Q: The target is a PIN domain-containing protein from Rhodobacterales: MKAVLDACVLYPTVLREILQGAAAAGLYDPVFSERILREWVLATAKLGADAPATAVGEAATLRAAFPRALTRERPEIEARLLLPDPNDVHVLATAIASGADAIVTFNAQDFPGHVLAAEGIARKPEILFRPPDEGL

The starting antibody Fv, numbered sequentially along each chain, is: VH: DVHLQESGPGLVKPSQSLSLTCYVTGYSIIYIDSLTWIRQFPGNKLEWMGYINLDGGTIYNPSLKNRISITRDTSKNQFFLKLNSVTAEDTASYYCAAQTTDGYYDNYYWGQGTTLTVSS VL: QIVLTQSPAIMSASPGEKVTLTCSASSTVNSPFLYWYQQKPGSSPKLWIYSASKLESGVPARFSGSGSGTSYSLTISSLEAEDGASYFCHQTKGKISTFGGGTKLEIK

Co-folded model of the target and the binder:
Amino acid sequence: MKAVLDACVLYPTVLREILQGAAAAGLYDPVFSERILREWVLATAKLGADAPATAVGEAATLRAAFPRALTRERPEIEARLLLPDPNDVHVLATAIASGADAIVTFNAQDFPGHVLAAEGIARKPEILFRPPDEGL
Amino acid sequence: DVHLQESGPGLVKPSQSLSLTCYVTGYSIIYIDSLTWIRQFPGNKLEWMGYINLDGGTIYNPSLKNRISITRDTSKNQFFLKLNSVTAEDTASYYCAAQTTDGYYDNYYWGQGTTLTVSS
Amino acid sequence: QIVLTQSPAIMSASPGEKVTLTCSASSTVNSPFLYWYQQKPGSSPKLWIYSASKLESGVPARFSGSGSGTSYSLTISSLEAEDGASYFCHQTKGKISTFGGGTKLEIK
Repeated sequence: MKAVLDACVLYPTVLREILQGAAAAGLYDPVFSERILREWVLATAKLGADAPATAVGEAATLRAAFPRALTRERPEIEARLLLPDPNDVHVLATAIASGADAIVTFNAQDFPGHVLAAEGIARKPEILFRPPDEGL
Repeated sequence: DVHLQESGPGLVKPSQSLSLTCYVTGYSIIYIDSLTWIRQFPGNKLEWMGYINLDGGTIYNPSLKNRISITRDTSKNQFFLKLNSVTAEDTASYYCAAQTTDGYYDNYYWGQGTTLTVSS
Repeated sequence: QIVLTQSPAIMSASPGEKVTLTCSASSTVNSPFLYWYQQKPGSSPKLWIYSASKLESGVPARFSGSGSGTSYSLTISSLEAEDGASYFCHQTKGKISTFGGGTKLEIK
């Protein structure tokens, strides 16, 4: 399975590490763009003045760990797409351009299933990648 | 099969806070992608109030002017609506509605609704 | 934000008639996020039409939806007694949703 990681699932450290670990174990193939990474880094500004610099380093580590995951931005694909928030269109465009099977995001209402299904793309909650609770 | 049931005090005095609970059975709320609150006024008009996402992030109707709070408690398997400084214009039936996914398709489940009256 | 106007508030028609319900927006809405709901007395609303024109599962083929921009409609090609209900249009733009005021369809 190939899945685009939305910035909102990269932002929380624990979840990002779980998603990285699952990818490193070969459970799925991650996809992201420079814009997704940039949105993640910029979102950390509310955590404090030094948080974006830390996130730049973490994004560089993610890039280095998964060099085939980086997908170039496709403005021509973005131009034909509609989502409830136009600022989310680049994520769907990345999924289309990379041939991804899914988008991993918390933002269910921003990625309506009927729109994604028309492109053959599923929306996946992050819970599918969490280790079993109490399961050892 | 997700079952939703709203519950609240039925009657609240003006200027107080309205508090409602959405009880979820047959499903763990950790798998509910989003939960929306909608109200229906006397005369049938519907108003979308806001929603809470899986990560706890919220989006609210701007007309509710920070009077609204939507929260959840995963240990109780419940969602909550709080509306501050109520007036008679807040008298309505209140619904919770859950969105889930089975991969490619969204599924929507509505509660039965509960009536709340704001009166002296 | 965007106001959805449904007029008239009440409409009556006989079984077998073609019925068209309208929904007018104060500014452009995006057709993929234009929805119709059916509500019968004592019940919560049910999603009926999504993406302006696509029928939800279980909705009879006599229903159709159309429109773009600021003008949308729901059509029932041959009215049946069970179609008596209130119908609401609903849109999402910029993460904010609004509903129309509804049209109550009464069966003669």

A: All structures and binding effects discussed here are computed, not measured.

Q: The first trial puts arginine in place of VH Leu54, which rests against target Phe106 from CDR-H2. The variant and the starting design are predicted to bind about equally: true or false?

A: False; the variant is predicted to bind better and becomes the current lead. Arginine leaves Phe106 to lie against target Pro125 and form a salt bridge with Glu126. Reaching that acidic partner probably explains the gain.

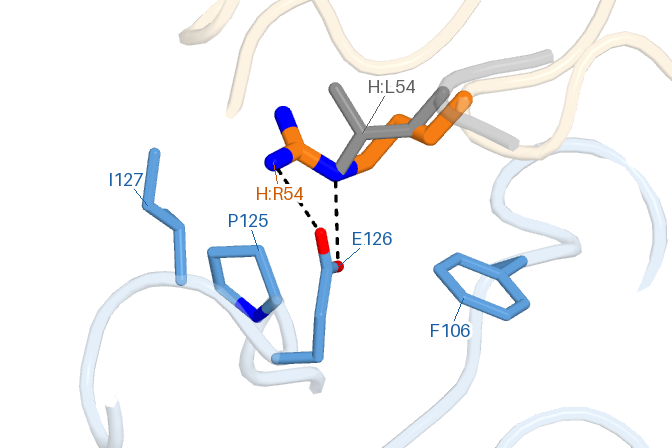
Arginine (orange) in place of VH Leu54 (gray), with target Phe106, Pro125, Glu126 and Ile127 in blue. These views use one predicted model apiece and draw its polar contacts as dashes; the description keeps to bonds found in a majority of the models.

Q: How is recognition affected by glutamate in place of VH Thr101, a CDR-H3 residue that grazes target Arg123?

A: Predicted recognition suffers greatly. No reliable bound arrangement emerges, so contacts cannot explain why.

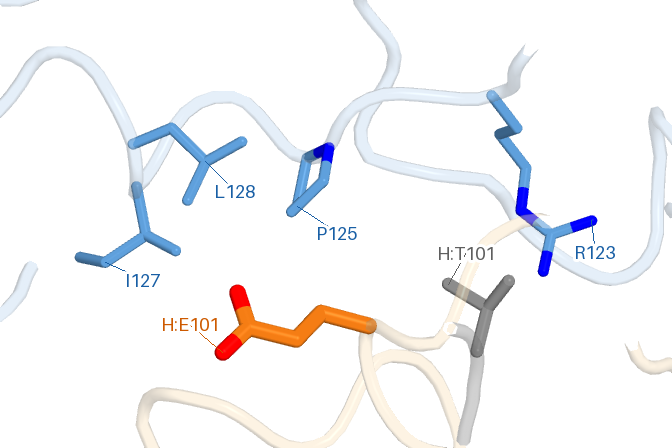
Glutamate in place of VH Thr101, with target Arg123, Pro125, Ile127 and Leu128.

Q: VL Ser51, in CDR-L2, just brushes target His114. With histidine in its place, does binding match, exceed or fall short of the current lead's?

A: It is predicted to fall far short. The new ring meets His114, but VL Pro32 loses its backbone hydrogen bond to that residue, and neighbouring CDR-L1 contacts rearrange. The extra bulk may crowd this patch.

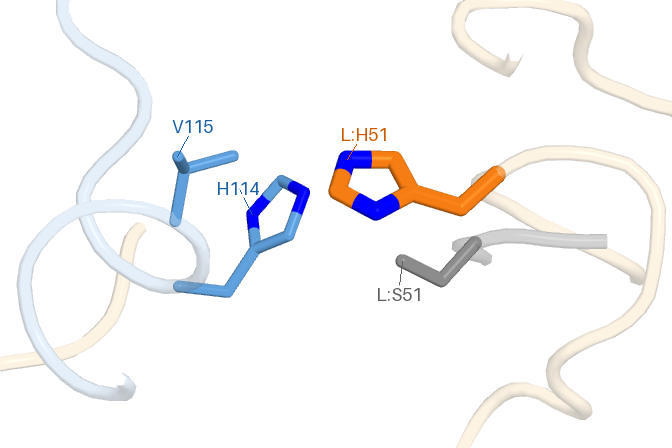
Histidine in place of VL Ser51, with target His114 and Val115.

Q: Take tryptophan in place of VH Gly103, whose CDR-H3 backbone hydrogen-bonds to that of target Arg123. Is it true that binding stays about equal?

A: No, predicted binding is worse. Tryptophan only skims Arg123 and the backbone bond disappears, despite contacts gained elsewhere. The loop may need glycine's small size or flexibility.

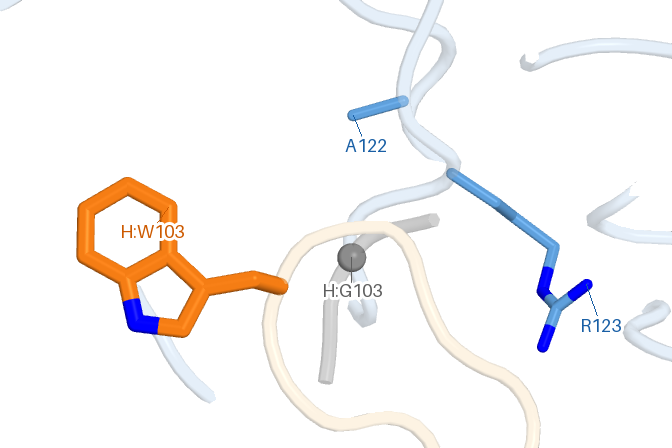
Tryptophan in place of VH Gly103, with target Ala122 and Arg123.

Q: What happens to recognition with isoleucine in place of VL Thr92, which scarcely reaches target Pro84 from CDR-L3?

A: It is predicted to improve, and the substitution is kept. Isoleucine settles against Pro84, whose nonpolar ring plausibly prefers a larger, more hydrophobic neighbour. VH Thr101 also gains a hydrogen bond to target Arg123.

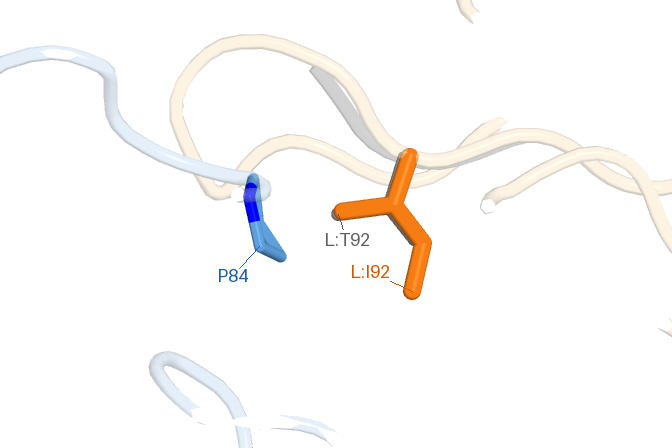
Isoleucine in place of VL Thr92, with target Pro84.

Q: In CDR-L1, VL Pro32 touches target Leu82 and bonds through its backbone to His114, while VL Phe33 covers target Leu82, Leu83, Pro84, Pro112 and Val115. How does binding compare with histidine in place of Pro32 and leucine in place of Phe33?

A: It falls short of the current lead in the predictions. Histidine keeps the backbone bond but loses Leu82, and leucine holds only Pro84 and Pro112. Thinner hydrophobic coverage is a likely cause, though the two effects cannot be separated.

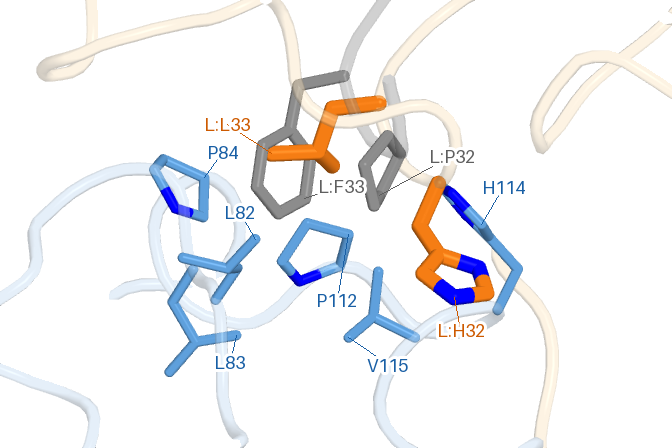
Histidine and leucine in place of VL Pro32 and Phe33, with target Leu82, Leu83, Pro84, Pro112, His114 and Val115.

Q: VH Asn107, in CDR-H3, has no lasting target contact. Lysine in its place leaves binding about equal: true or false?

A: False; modelled binding is far worse. Lysine makes no lasting contact either, but VH Ser34 loses its packing against target Gln109, and VH Thr101 its bond to target Arg123. That suggests an indirect effect on loop shape.

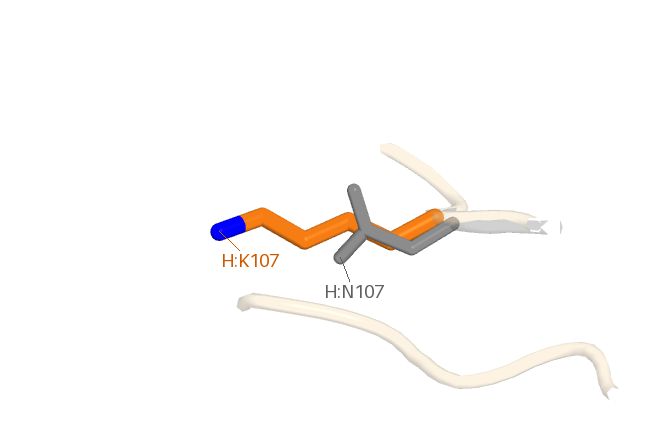
Lysine in place of VH Asn107, with no target residue near enough to draw.

Q: Help me understand the effect of serine in place of VH Gln99, which meets target Ala108 from CDR-H3, together with leucine in place of VL Phe33 on the hydrophobic patch around target Pro84.

A: Recognition is expected to suffer. Serine loses Ala108, and leucine reaches only target Leu83 and Pro84. Both trials that remove Phe33 lose ground, suggesting its broad ring matters, although neither isolates it.

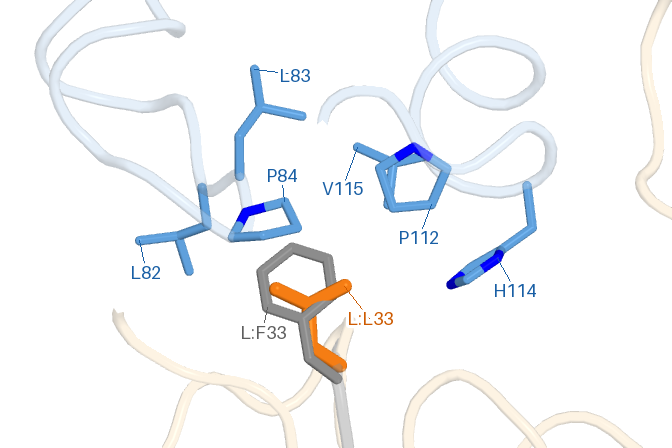
Leucine in place of VL Phe33, with target Leu82, Leu83, Pro84, Pro112, His114 and Val115.

Q: Next come isoleucine in place of VH Leu35, a CDR-H1 residue without stable target contact, and serine in place of VH Thr101, now hydrogen-bonded to target Arg123. Does this match, exceed or fall short of the current lead?

A: Predicted binding exceeds it, and both substitutions carry forward. Isoleucine still has no stable contact, and serine only grazes Arg123. The contacts do not explain the gain, and neither substitution can take sole credit.

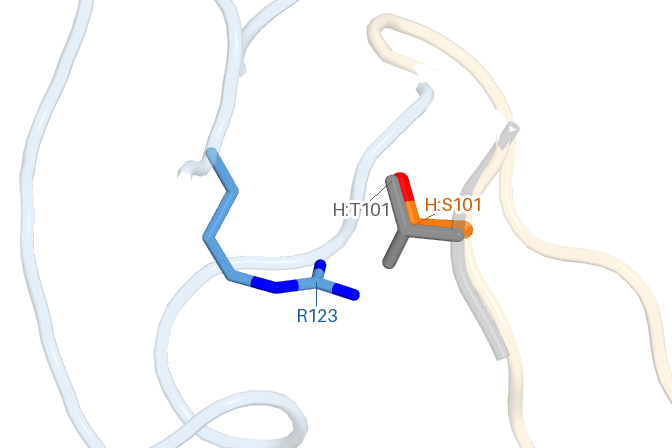
Serine in place of VH Thr101, with target Arg123.

Q: VL Tyr35, in CDR-L1, leans on target His114. With glycine in its place, binding is about equal: true or false?

A: False; it is predicted to be worse. Glycine has no side chain to support His114, and losing that contact is the likely cost.

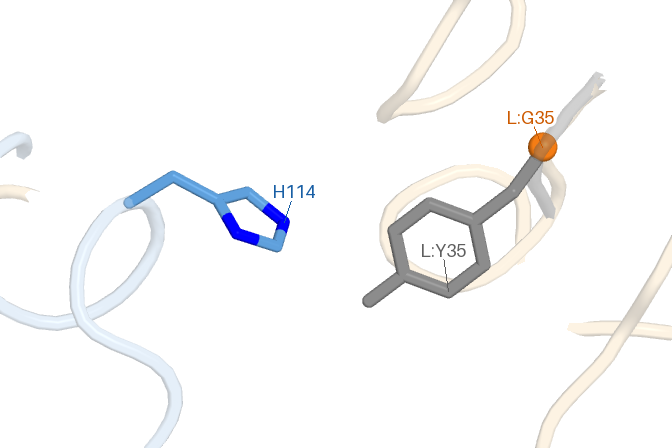
Glycine in place of VL Tyr35, with target His114.

Q: And how does recognition respond to leucine in place of that same VL Tyr35?

A: It also suffers in the predictions. Leucine fails to hold target His114, so hydrophobicity alone seems insufficient. Tyrosine's reach or flat ring probably matters.

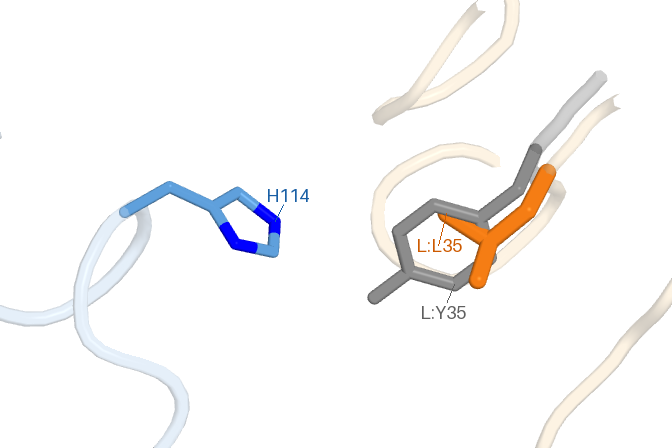
Leucine in place of VL Tyr35, with target His114.

Q: Consider aspartate in place of VH Tyr31, which lies against target Ile127 from CDR-H1. Is the current lead's binding retained, exceeded or reduced?

A: Predicted binding is roughly retained, and the current lead keeps its tyrosine. Aspartate hardly reaches Ile127, and VH Ile30 loses its contact there too, suggesting that this packing contributes little.

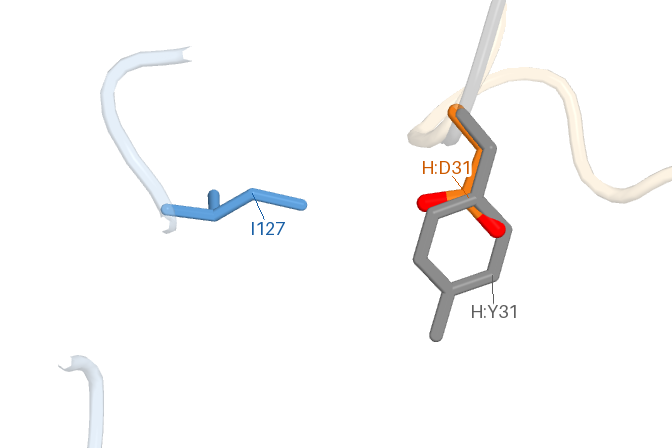
Aspartate in place of VH Tyr31, with target Ile127.

Q: In CDR-H2, VH Tyr51 touches target Gln109, while VH Arg54 engages target Pro125 and Glu126. Histidine in place of each leaves binding about equal: true or false?

A: False; computed binding is far worse, with no dependable pose to inspect. Histidine is shorter than arginine and mostly uncharged, so it might forfeit the salt bridge, but either substitution could be responsible.

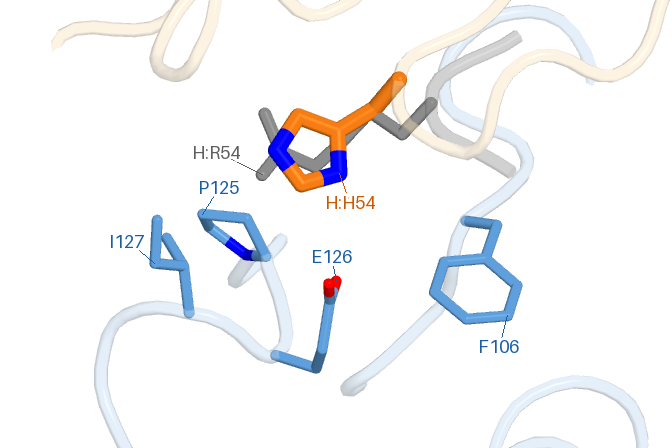
Histidine in place of VH Arg54, with target Phe106, Pro125, Glu126 and Ile127.

Q: VH Gly103 now only brushes target Ala122 and Arg123, and VL Pro32 still contacts target Leu82 and His114. What is the effect of asparagine in place of Gly103 plus leucine in place of Pro32?

A: Predicted recognition suffers badly. Leucine preserves proline's contacts, while asparagine makes no persistent ones, and VH contacts shift around target Ala108 and Gln109. This fits a need for glycine in CDR-H3, though leucine may share the blame.

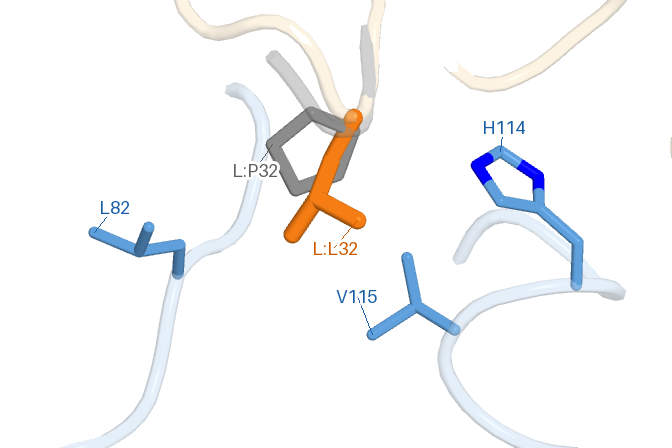
Leucine in place of VL Pro32, with target Leu82, His114 and Val115.

Q: VH Asp33, in CDR-H1, touches target Ala108 and forms a salt bridge with Arg123. Does glutamate in its place match, exceed or fall short of the current lead?

A: It about matches in predicted binding and is not adopted. Glutamate keeps Ala108 but loses the salt bridge, which may be dispensable because VH Asp106 also pairs with target Arg123.

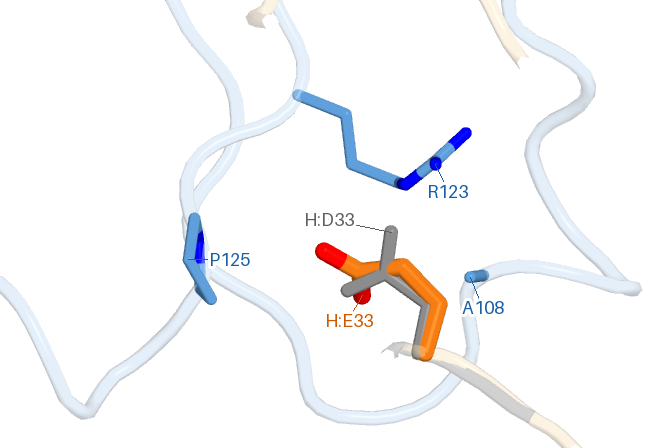
Glutamate in place of VH Asp33, with target Ala108, Arg123 and Pro125.

Q: Take arginine in place of VH Tyr31, beside target Ile127, and glutamate in place of VH Asp55, which contacts target Phe106 from CDR-H2. Binding stays about equal: true or false?

A: False; it is predicted to be far worse. Arginine loses Ile127, while glutamate keeps Phe106. Since aspartate is tolerated at VH position 31, lost packing alone seems an unlikely cause. Arginine's charge or either side chain's length could matter.

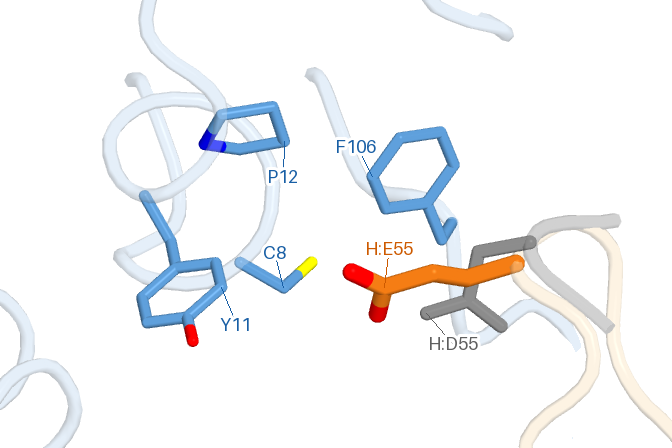
Glutamate in place of VH Asp55, with target Cys8, Tyr11, Pro12 and Phe106.

Q: Which design is best overall?

A: It has arginine in place of VH Leu54, isoleucine in place of VH Leu35, serine in place of VH Thr101 and isoleucine in place of VL Thr92. Its interface is confidently modelled, and it is predicted to bind far better than the start.

Its sequence is: VH: DVHLQESGPGLVKPSQSLSLTCYVTGYSIIYIDSITWIRQFPGNKLEWMGYINRDGGTIYNPSLKNRISITRDTSKNQFFLKLNSVTAEDTASYYCAAQTSDGYYDNYYWGQGTTLTVSS VL: QIVLTQSPAIMSASPGEKVTLTCSASSTVNSPFLYWYQQKPGSSPKLWIYSASKLESGVPARFSGSGSGTSYSLTISSLEAEDGASYFCHQIKGKISTFGGGTKLEIK

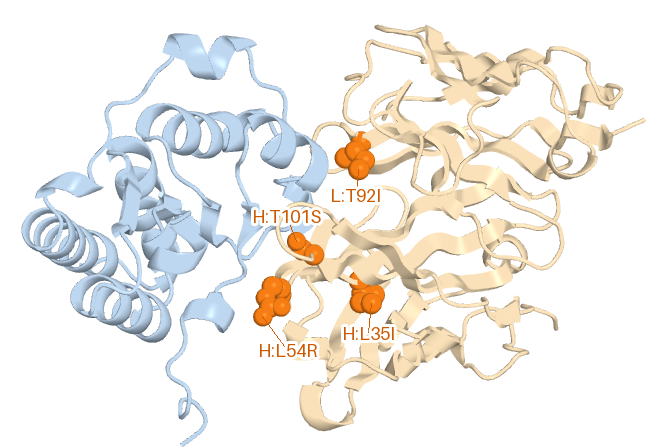
The final complex, with the target pale blue, the binder pale orange and the substituted side chains as orange spheres.

Q: What does this target want from a binder?

A: The predictions favor a long, positive side chain at VH 54 for target Glu126, and hydrophobic cover around target Pro84 from VL Ile92 and probably VL Phe33. Beside target His114, they favor an aromatic residue at VL 35 and a small one at VL 51. VH Ile35 and Ser101 are favored as a pair.

The modelled interface also includes hydrogen bonds from VH Ser34 and Thr36 to target Gln109, and salt bridges from VH Asp106 to target Arg123 and from VL Lys95 to target Asp85 and Asp110, though no trial substitutes these residues.

The predictions argue against crowding target His114, trimming the CDR-L1 aromatics, or putting glutamate at VH 101, bulk at VH 103 or lysine at VH 107. Even CDR-H3 residues with little target contact appear sensitive to change.